# Varying a nanobody against a Bacillales eL8-family protein

Our target is a ribosomal protein eL8/eL30/eS12/Gadd45 domain-containing protein from Bacillales.

Target sequence: MMKSKWTSLLGLATRAGKVISGEELVVREVRSQKAKLVILSNDASANTSKKILDKCSHYHVPVHKVPDRYTLGHAIGKDARVTIAVMDAGFAKSLITLLDES

Starting nanobody, numbered sequentially along the chain: EVQLVESGGGLVQPGGSLRLSCAASGFSFEKFSMSWVRQAPGKGLEWVAVIAFHTRETDYVDSVKGRFTISRDNAKKSLYLQMNSLRAEDTAVYYCARVLEYTRDTGTLESVVRGQGTLVTVSS

Every structure and binding effect here comes from calculation, and none has been measured.

## 1. Position 51

We begin in the binder's CDR2 loop, with phenylalanine in place of Ile51, a residue that only grazes the target's His60. Predicted binding is far weaker, and the calculation cannot place the variant reliably on the target. With so little direct contact at stake, isoleucine may matter for supporting the loop from within. The starting design remains our incumbent, the best so far and the basis for the next variant.

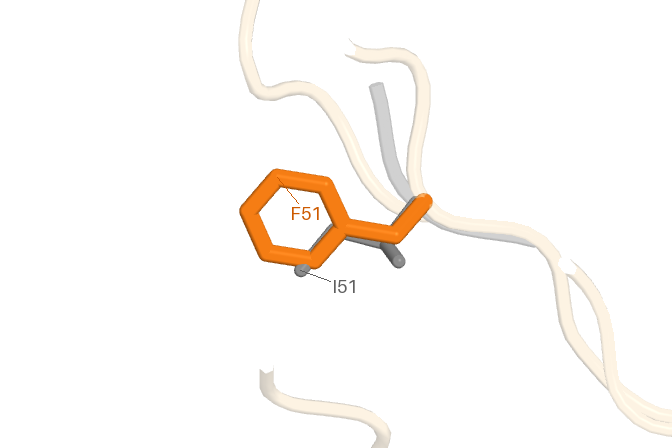
Phenylalanine in place of Ile51 is overlaid on the earlier pose, old side chain gray and new orange, with no target residue (blue in other close-ups) near enough to draw. These views use one predicted model apiece and draw its polar contacts as dashes; the text goes by what most predictions agree on, which may be fewer bonds.

## 2. Positions 53 and 102

Now take two mutations together: arginine in place of Phe53 in CDR2, and glycine in place of Tyr102 in CDR3. Phe53 rests against the target's Cys56, Ser57 and Val63. Tyr102 lies against the target's His60 and makes a backbone hydrogen bond to its Gln33.

The pair is strongly disfavored by the calculation, and no dependable binding arrangement emerges. Losing the broad surfaces of both aromatic rings is a plausible cause, though we cannot divide the blame.

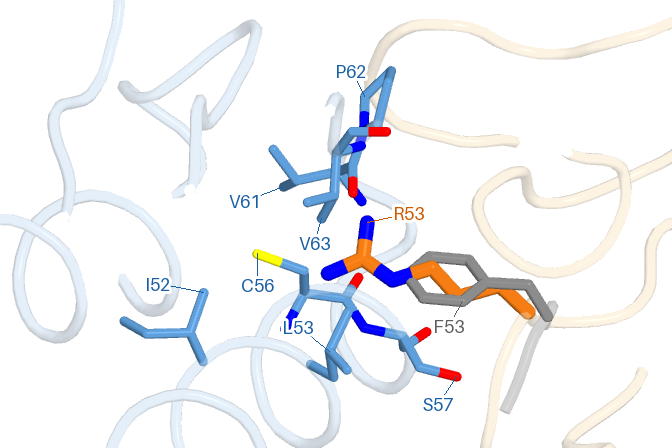
Arginine in place of Phe53 is overlaid on the earlier pose, near target residues including Cys56, Ser57 and Val63.

## 3. Positions 54, 101 and 112

This variant has valine in place of His54 in CDR2, along with phenylalanine in place of Glu101 and aspartate in place of Val112 in CDR3. His54 touches and hydrogen-bonds to the target's Asp54, and makes a backbone hydrogen bond to its Ser57. Glu101 forms a salt bridge with the target's Lys36, while Val112 has no lasting contact.

Predicted binding is much stronger, and all three mutations enter the incumbent. Val54 keeps the backbone bond and sits against Ser57, Phe101 lies against the target's Lys36 and Ala89, and Asp112 just brushes its Ile96. Nonpolar packing may be worth more here than polar bonds that compete with water, but no single mutation can take the credit.

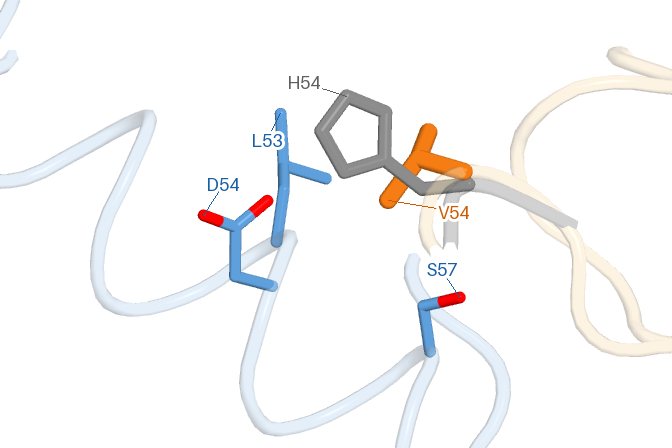
Valine in place of His54 is shown with target Leu53, Asp54 and Ser57.

## 4. Position 54

Next comes asparagine in place of Val54, which meets the target's Ser57 through both packing and a backbone hydrogen bond. The mutation is computed to be highly unfavorable. The bond survives but the packing goes, and a new contact between the binder's Phe101 and the target's Lys93 does not compensate. A polar amide probably suits this spot on the target's helix less well than valine's methyl groups.

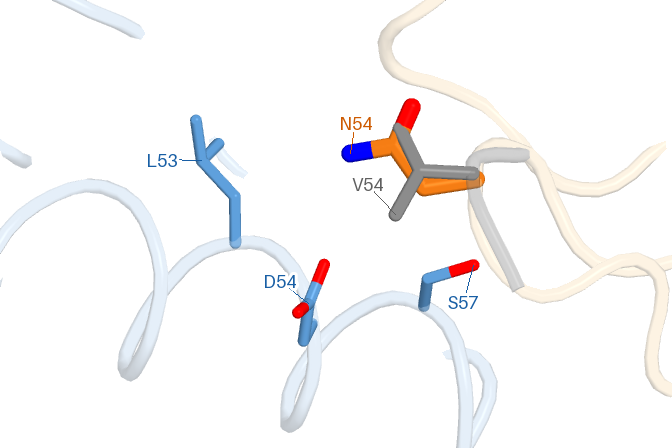
Asparagine in place of Val54 appears beside target Leu53, Asp54 and Ser57.

## 5. Position 98

Let's move to the base of CDR3 and put serine in place of Arg98, which forms a salt bridge with the target's Asp100. This is predicted to impair binding severely. Serine, short and uncharged, holds no steady contact, so the missing bridge is the likely cause. Further along the loop, Phe101 leaves the target's Lys36 and Ala89 for its Gln33, to which the binder's Thr103 now hydrogen-bonds.

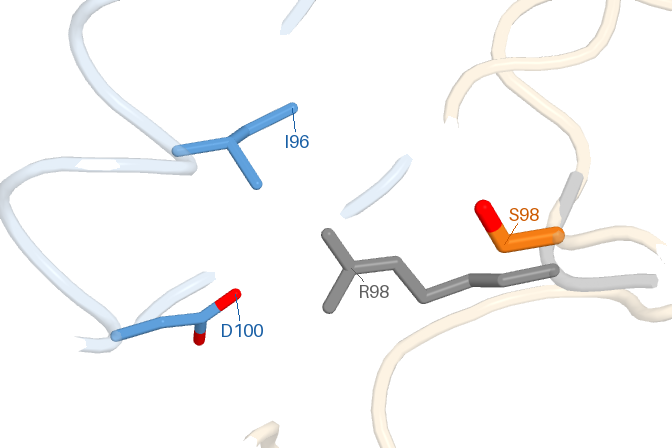
Serine in place of Arg98 is shown with target Ile96 and Asp100.

## 6. Position 98

What about lysine in place of Arg98, offering the target's Asp100 a different positive partner? Predicted binding is weaker than the incumbent's. Lysine only skims Asp100, which suggests that arginine's reach and broad guanidinium group matter beyond charge alone.

The binder gains some packing through Val50 and Phe101. However, its Val2 loses Asp100, and its Lys31 loses both contact with the target's Leu53 and a backbone bond to the target's Val63.

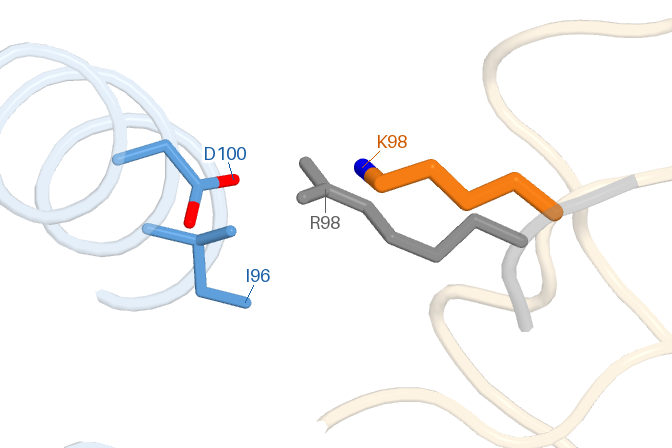
Lysine in place of Arg98 appears with target Ile96 and Asp100.

## 7. Position 54

Back in CDR2, isoleucine in place of Val54 adds one carbon to the side chain lying against the target's Ser57. The variant is disfavored by the calculation. Isoleucine preserves valine's interactions and also reaches the target's Leu53, while the binder's Phe101 picks up the target's Lys93. These contacts do not explain the loss, though the site may simply fit a smaller residue better.

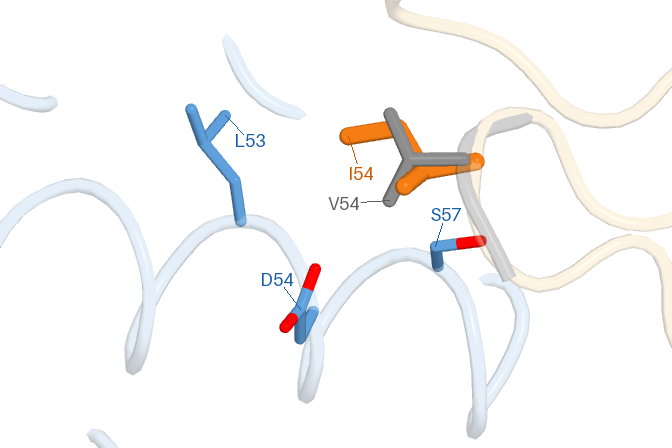
Isoleucine in place of Val54 is drawn beside target Leu53, Asp54 and Ser57.

## 8. Position 98

Here we have threonine in place of Arg98, the salt-bridge partner of the target's Asp100. Predicted binding is far weaker, and the modelled complex is too uncertain for us to read its contacts. Like serine, threonine has neither the length nor the charge that the bridge appears to need.

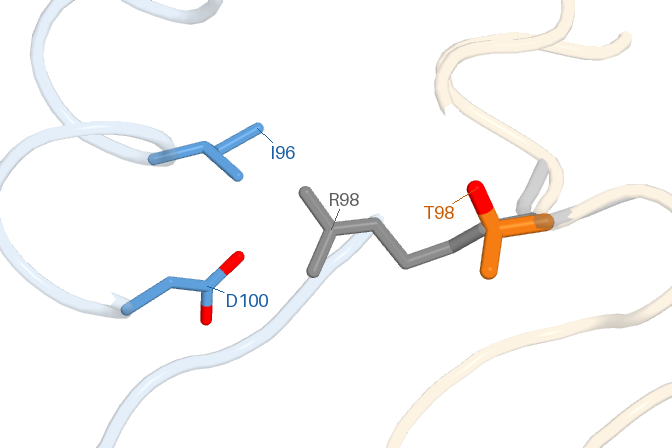
Threonine in place of Arg98 is drawn with target Ile96 and Asp100.

## 9. Position 102

Consider serine in place of Tyr102, the CDR3 residue that leans on the target's His60 and makes a backbone bond to its Gln33. This mutation is computed to be very unfavorable, leaving no trustworthy pose. Serine retains a hydroxyl group, so the ring is probably what is missed. Unlike the second variant, this one shows that replacing Tyr102 can be costly by itself.

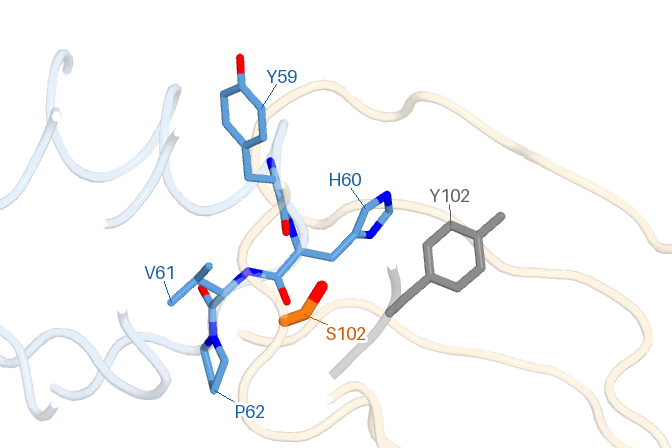
Serine in place of Tyr102 is overlaid on the earlier pose, beside target Tyr59, His60, Val61 and Pro62.

## 10. Position 54

Now we try arginine in place of Val54. Valine rests on the target's Ser57, with the target's acidic Asp54 nearby. The mutation is predicted to impair binding greatly. Yet arginine forms a salt bridge with Asp54, lies against the target's Leu53 and keeps the backbone bond to Ser57. It gives up the packing on Ser57, and an exposed bridge may not repay the cost of immobilizing and partly dehydrating a long, charged side chain.

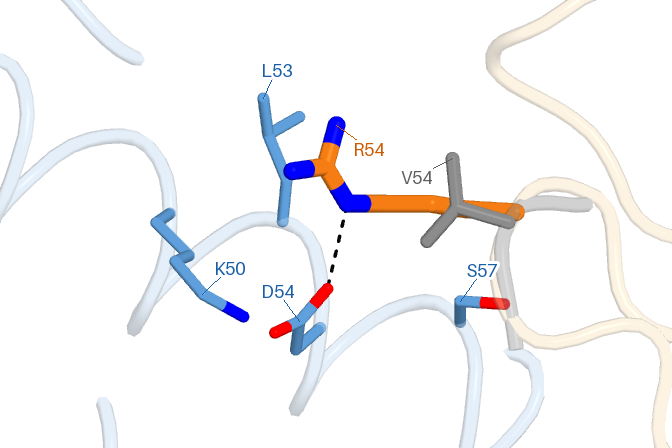
Arginine in place of Val54 is shown among target Lys50, Leu53, Asp54 and Ser57.

## 11. Position 56

A little further along CDR2, we put leucine in place of Arg56, which has only a glancing contact with the target's Ser57. This variant is favored by the calculation and becomes the incumbent.

Leucine touches Ser57 just as lightly, so local contacts offer no explanation. Over in CDR3, Thr103 gains a hydrogen bond to the target's Gln33, and Phe101 comes away from the target's Lys36 and Ala89. The same shifts accompanied serine at position 98, so they are no guarantee of a gain.

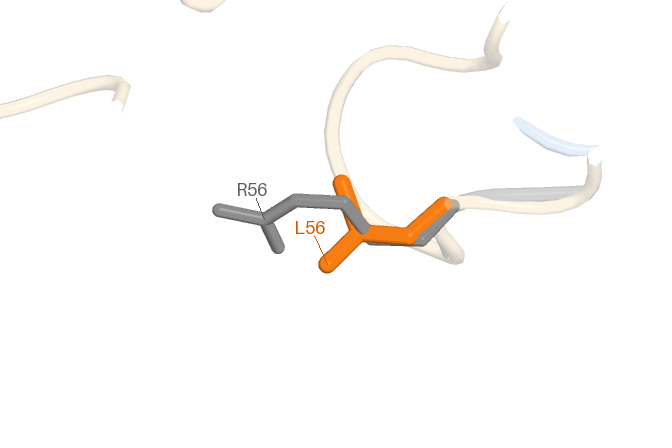
Leucine in place of Arg56 is shown with no target residue close enough to draw.

## 12. Position 51

Our next mutation is asparagine in place of Ile51, which scarcely reaches the target's His60. Predicted binding is much weaker. The faint His60 contact persists, while the binder's Thr103 loses its bond to the target's Gln33. Both a bulky ring and a polar amide have now fared badly here, consistent with a structural role that depends on isoleucine's size and nonpolar character.

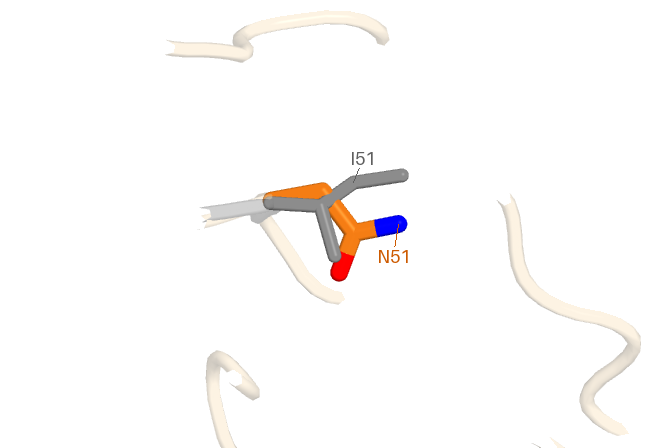
Asparagine in place of Ile51 appears without target residues, none being near enough to draw.

## 13. Position 98

We turn to histidine in place of Arg98, putting an imidazole ring where arginine pairs with the target's Asp100. The calculation strongly disfavors it. Histidine makes no persistent contact with the target. It is shorter than arginine and mostly uncharged at neutral pH, which probably prevents it from sustaining the bridge.

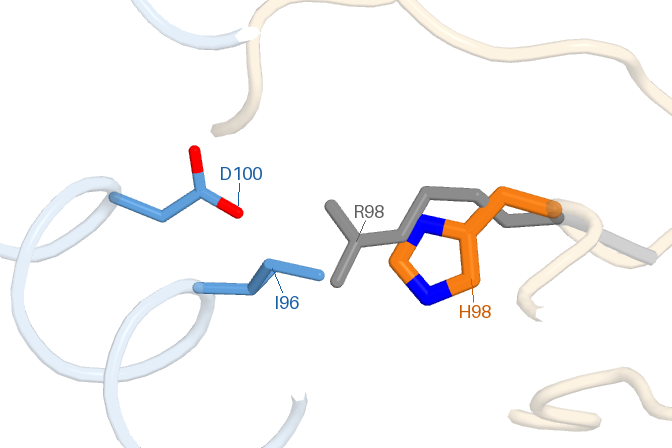
Histidine in place of Arg98 is shown with target Ile96 and Asp100.

## 14. Position 33

In CDR1, take glycine in place of Ser33, which both touches and hydrogen-bonds to the target's His60. The change is computed to be unfavorable. With no side chain, glycine loses the bond and keeps only a marginal contact. Serine's small hydroxyl group seems well matched to the imidazole on this target loop.

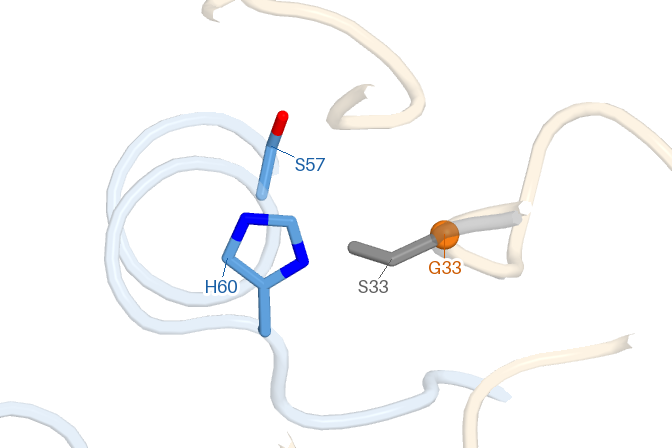
Glycine in place of Ser33 is drawn beside target Ser57 and His60.

## 15. Positions 31 and 103

This variant combines phenylalanine in place of Lys31 in CDR1 with arginine in place of Thr103 in CDR3. Lys31 lies across the target's Leu53, Val63 and Lys65, and its backbone hydrogen-bonds to that of Val63. Thr103 hydrogen-bonds to the target's Gln33.

Together they are predicted to improve binding, and both join the incumbent. Phe31 keeps the same partners and backbone bond, while Arg103 loses threonine's bond and merely brushes the target's Ser32 and Gln33. A ring may cover the nonpolar Leu53 and Val63 better and avoid placing a positive charge beside Lys65, but this variant cannot separate the two mutations.

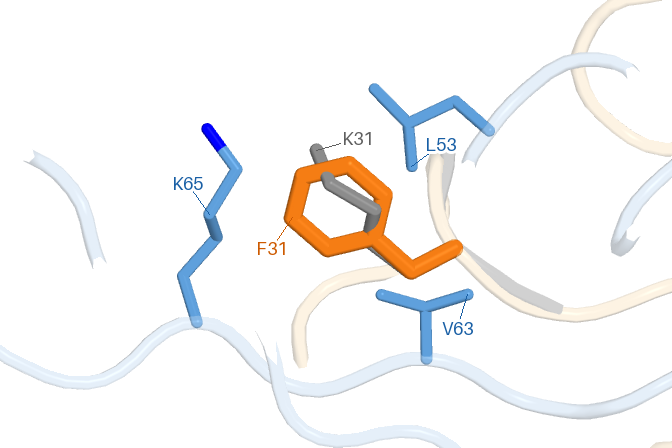
Phenylalanine in place of Lys31 appears with target Leu53, Val63 and Lys65.

## 16. Positions 26 and 33

Both mutations here fall in CDR1: arginine in place of Gly26 and leucine in place of Ser33. Gly26 grazes the target's Asp100, and Ser33 hydrogen-bonds to its His60.

Predicted binding is weaker. Arg26 still only grazes Asp100, and Leu33 touches His60 without bonding to it. Elsewhere, the binder's Ala52 loses the target's Ser57, its Val54 gains the target's Leu53, and its Phe101 trades the target's Gln33 for Lys36 and Ala89. The lost hydrogen bond is a reasonable suspect, given the glycine result, although Arg26 may contribute.

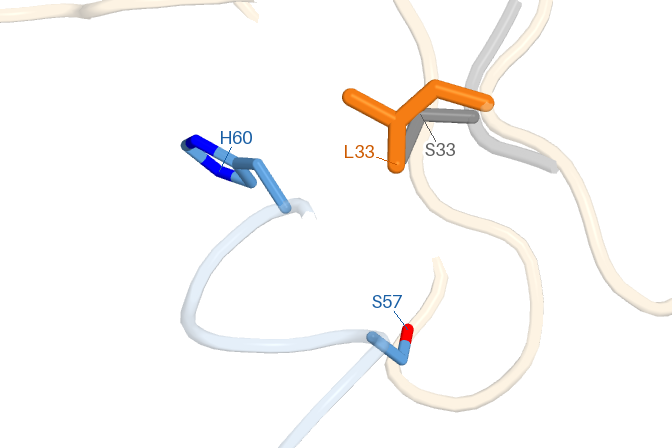
Leucine in place of Ser33 is shown beside target Ser57 and His60.

## 17. Position 32

Staying in CDR1, we put isoleucine in place of Phe32, whose ring contacts the target's Pro62 and Ile96. Predicted binding is essentially unchanged, so the incumbent keeps phenylalanine. Isoleucine holds on to Pro62 but loses Ile96, and the binder's Phe101 slips off the target's Gln33. Nonpolar contact with Pro62 may be most of what this position needs.

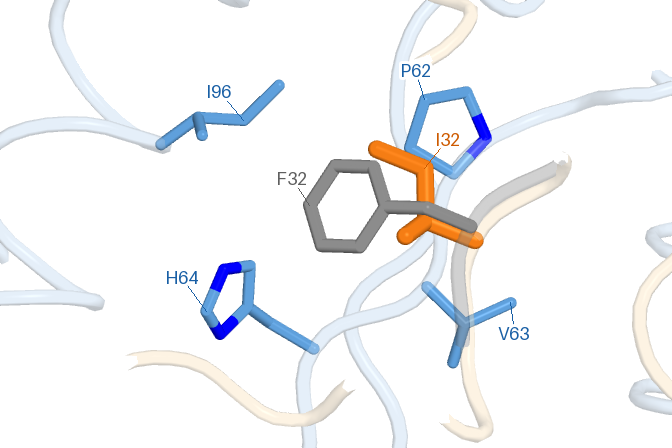
Isoleucine in place of Phe32 is drawn among target Pro62, Val63, His64 and Ile96.

## 18. Positions 33 and 100

Now we pair tyrosine in place of Ser33 with glutamate in place of Leu100. Ser33 bonds to the target's His60, while Leu100, in CDR3, rests against its Lys93. The combination is computed to be strongly unfavorable, and the binder finds no convincing position on the target. Tyrosine may crowd His60, or glutamate may sacrifice useful nonpolar packing despite complementing the lysine's charge. We cannot tell which matters more.

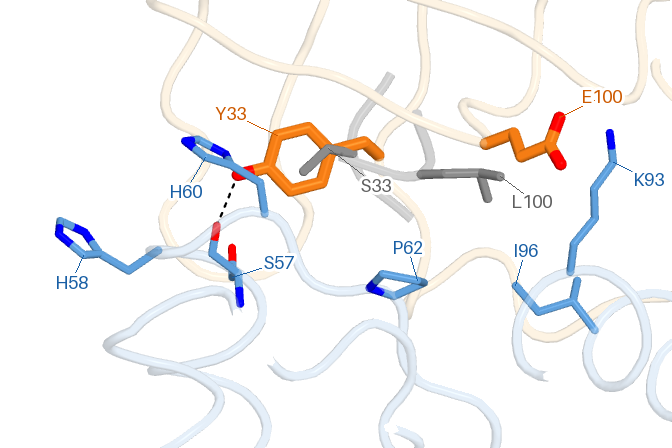
Tyrosine in place of Ser33 and glutamate in place of Leu100 appear with target residues including His60 and Lys93.

## 19. Position 98

Here is histidine in place of Arg98 in a binder that now carries Phe31 and Arg103. In this incumbent, Arg98 still bridges to the target's Asp100. The mutation is predicted to impair binding. Histidine again finds no stable partner, and the binder's Val2 also loses contact with Asp100. The penalty is smaller than in variant 13, but the likely cause is the same missing bridge.

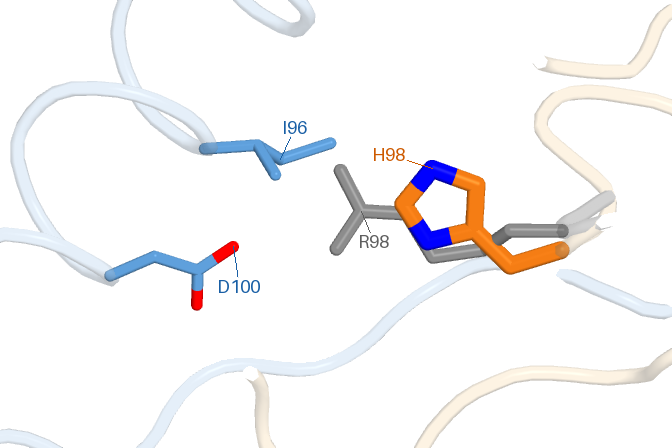
Histidine in place of Arg98 is drawn alongside target Ile96 and Asp100.

## What this target wants from a binder

The best design overall is variant 15, whose predicted binding is far stronger than the starting nanobody's and whose interface is modelled with confidence. It differs from the start by carrying Phe31, Val54, Leu56, Phe101, Arg103 and Asp112.

Its sequence is: EVQLVESGGGLVQPGGSLRLSCAASGFSFEFFSMSWVRQAPGKGLEWVAVIAFVTLETDYVDSVKGRFTISRDNAKKSLYLQMNSLRAEDTAVYYCARVLFYRRDTGTLESDVRGQGTLVTVSS

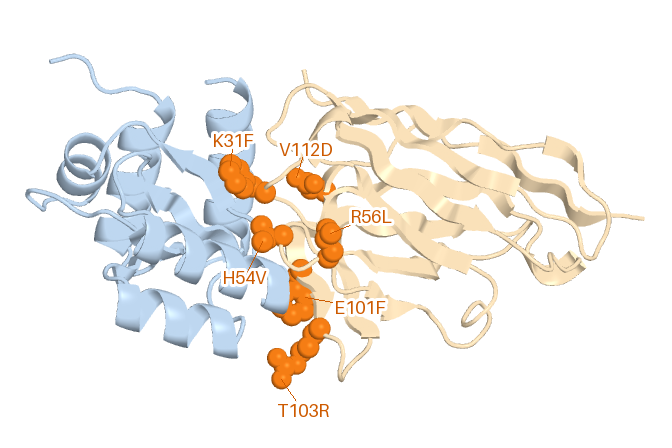
The whole final complex shows the target in pale blue and the binder in pale orange, with side chains that differ from the start as orange spheres.

Let's take the binder loop by loop. In CDR3, the predictions favor arginine at position 98, bridging to the target's Asp100, over every alternative tried, including lysine. They also favor tyrosine at 102, against the target's His60. The binder's Leu100 and Phe101 add packing on the target's Lys93 and Gln33, respectively, though neither was tested alone.

In CDR1, the predictions favor a small hydrogen-bonding serine at 33, also facing His60. Position 32 accepts either phenylalanine or isoleucine against the target's Pro62. Phenylalanine at 31 covers the target's Leu53 and Val63 while keeping the backbone bond to that strand, but its support comes from a paired mutation.

CDR2 gathers around the target's Ser57 through Ala52, Phe53, Val54 and Thr55, while the binder's Glu57 bonds to the target's His58. Here the predictions favor compact, nonpolar valine at 54, isoleucine at 51 and leucine over arginine at 56, even though the last two positions hardly meet the target.

The changes to avoid, according to these calculations, are shortening the binder's Arg98, stripping the ring from Tyr102, giving up the hydrogen bond of Ser33, and putting larger or polar side chains at 51 or 54, even when they bring an extra contact or a new salt bridge.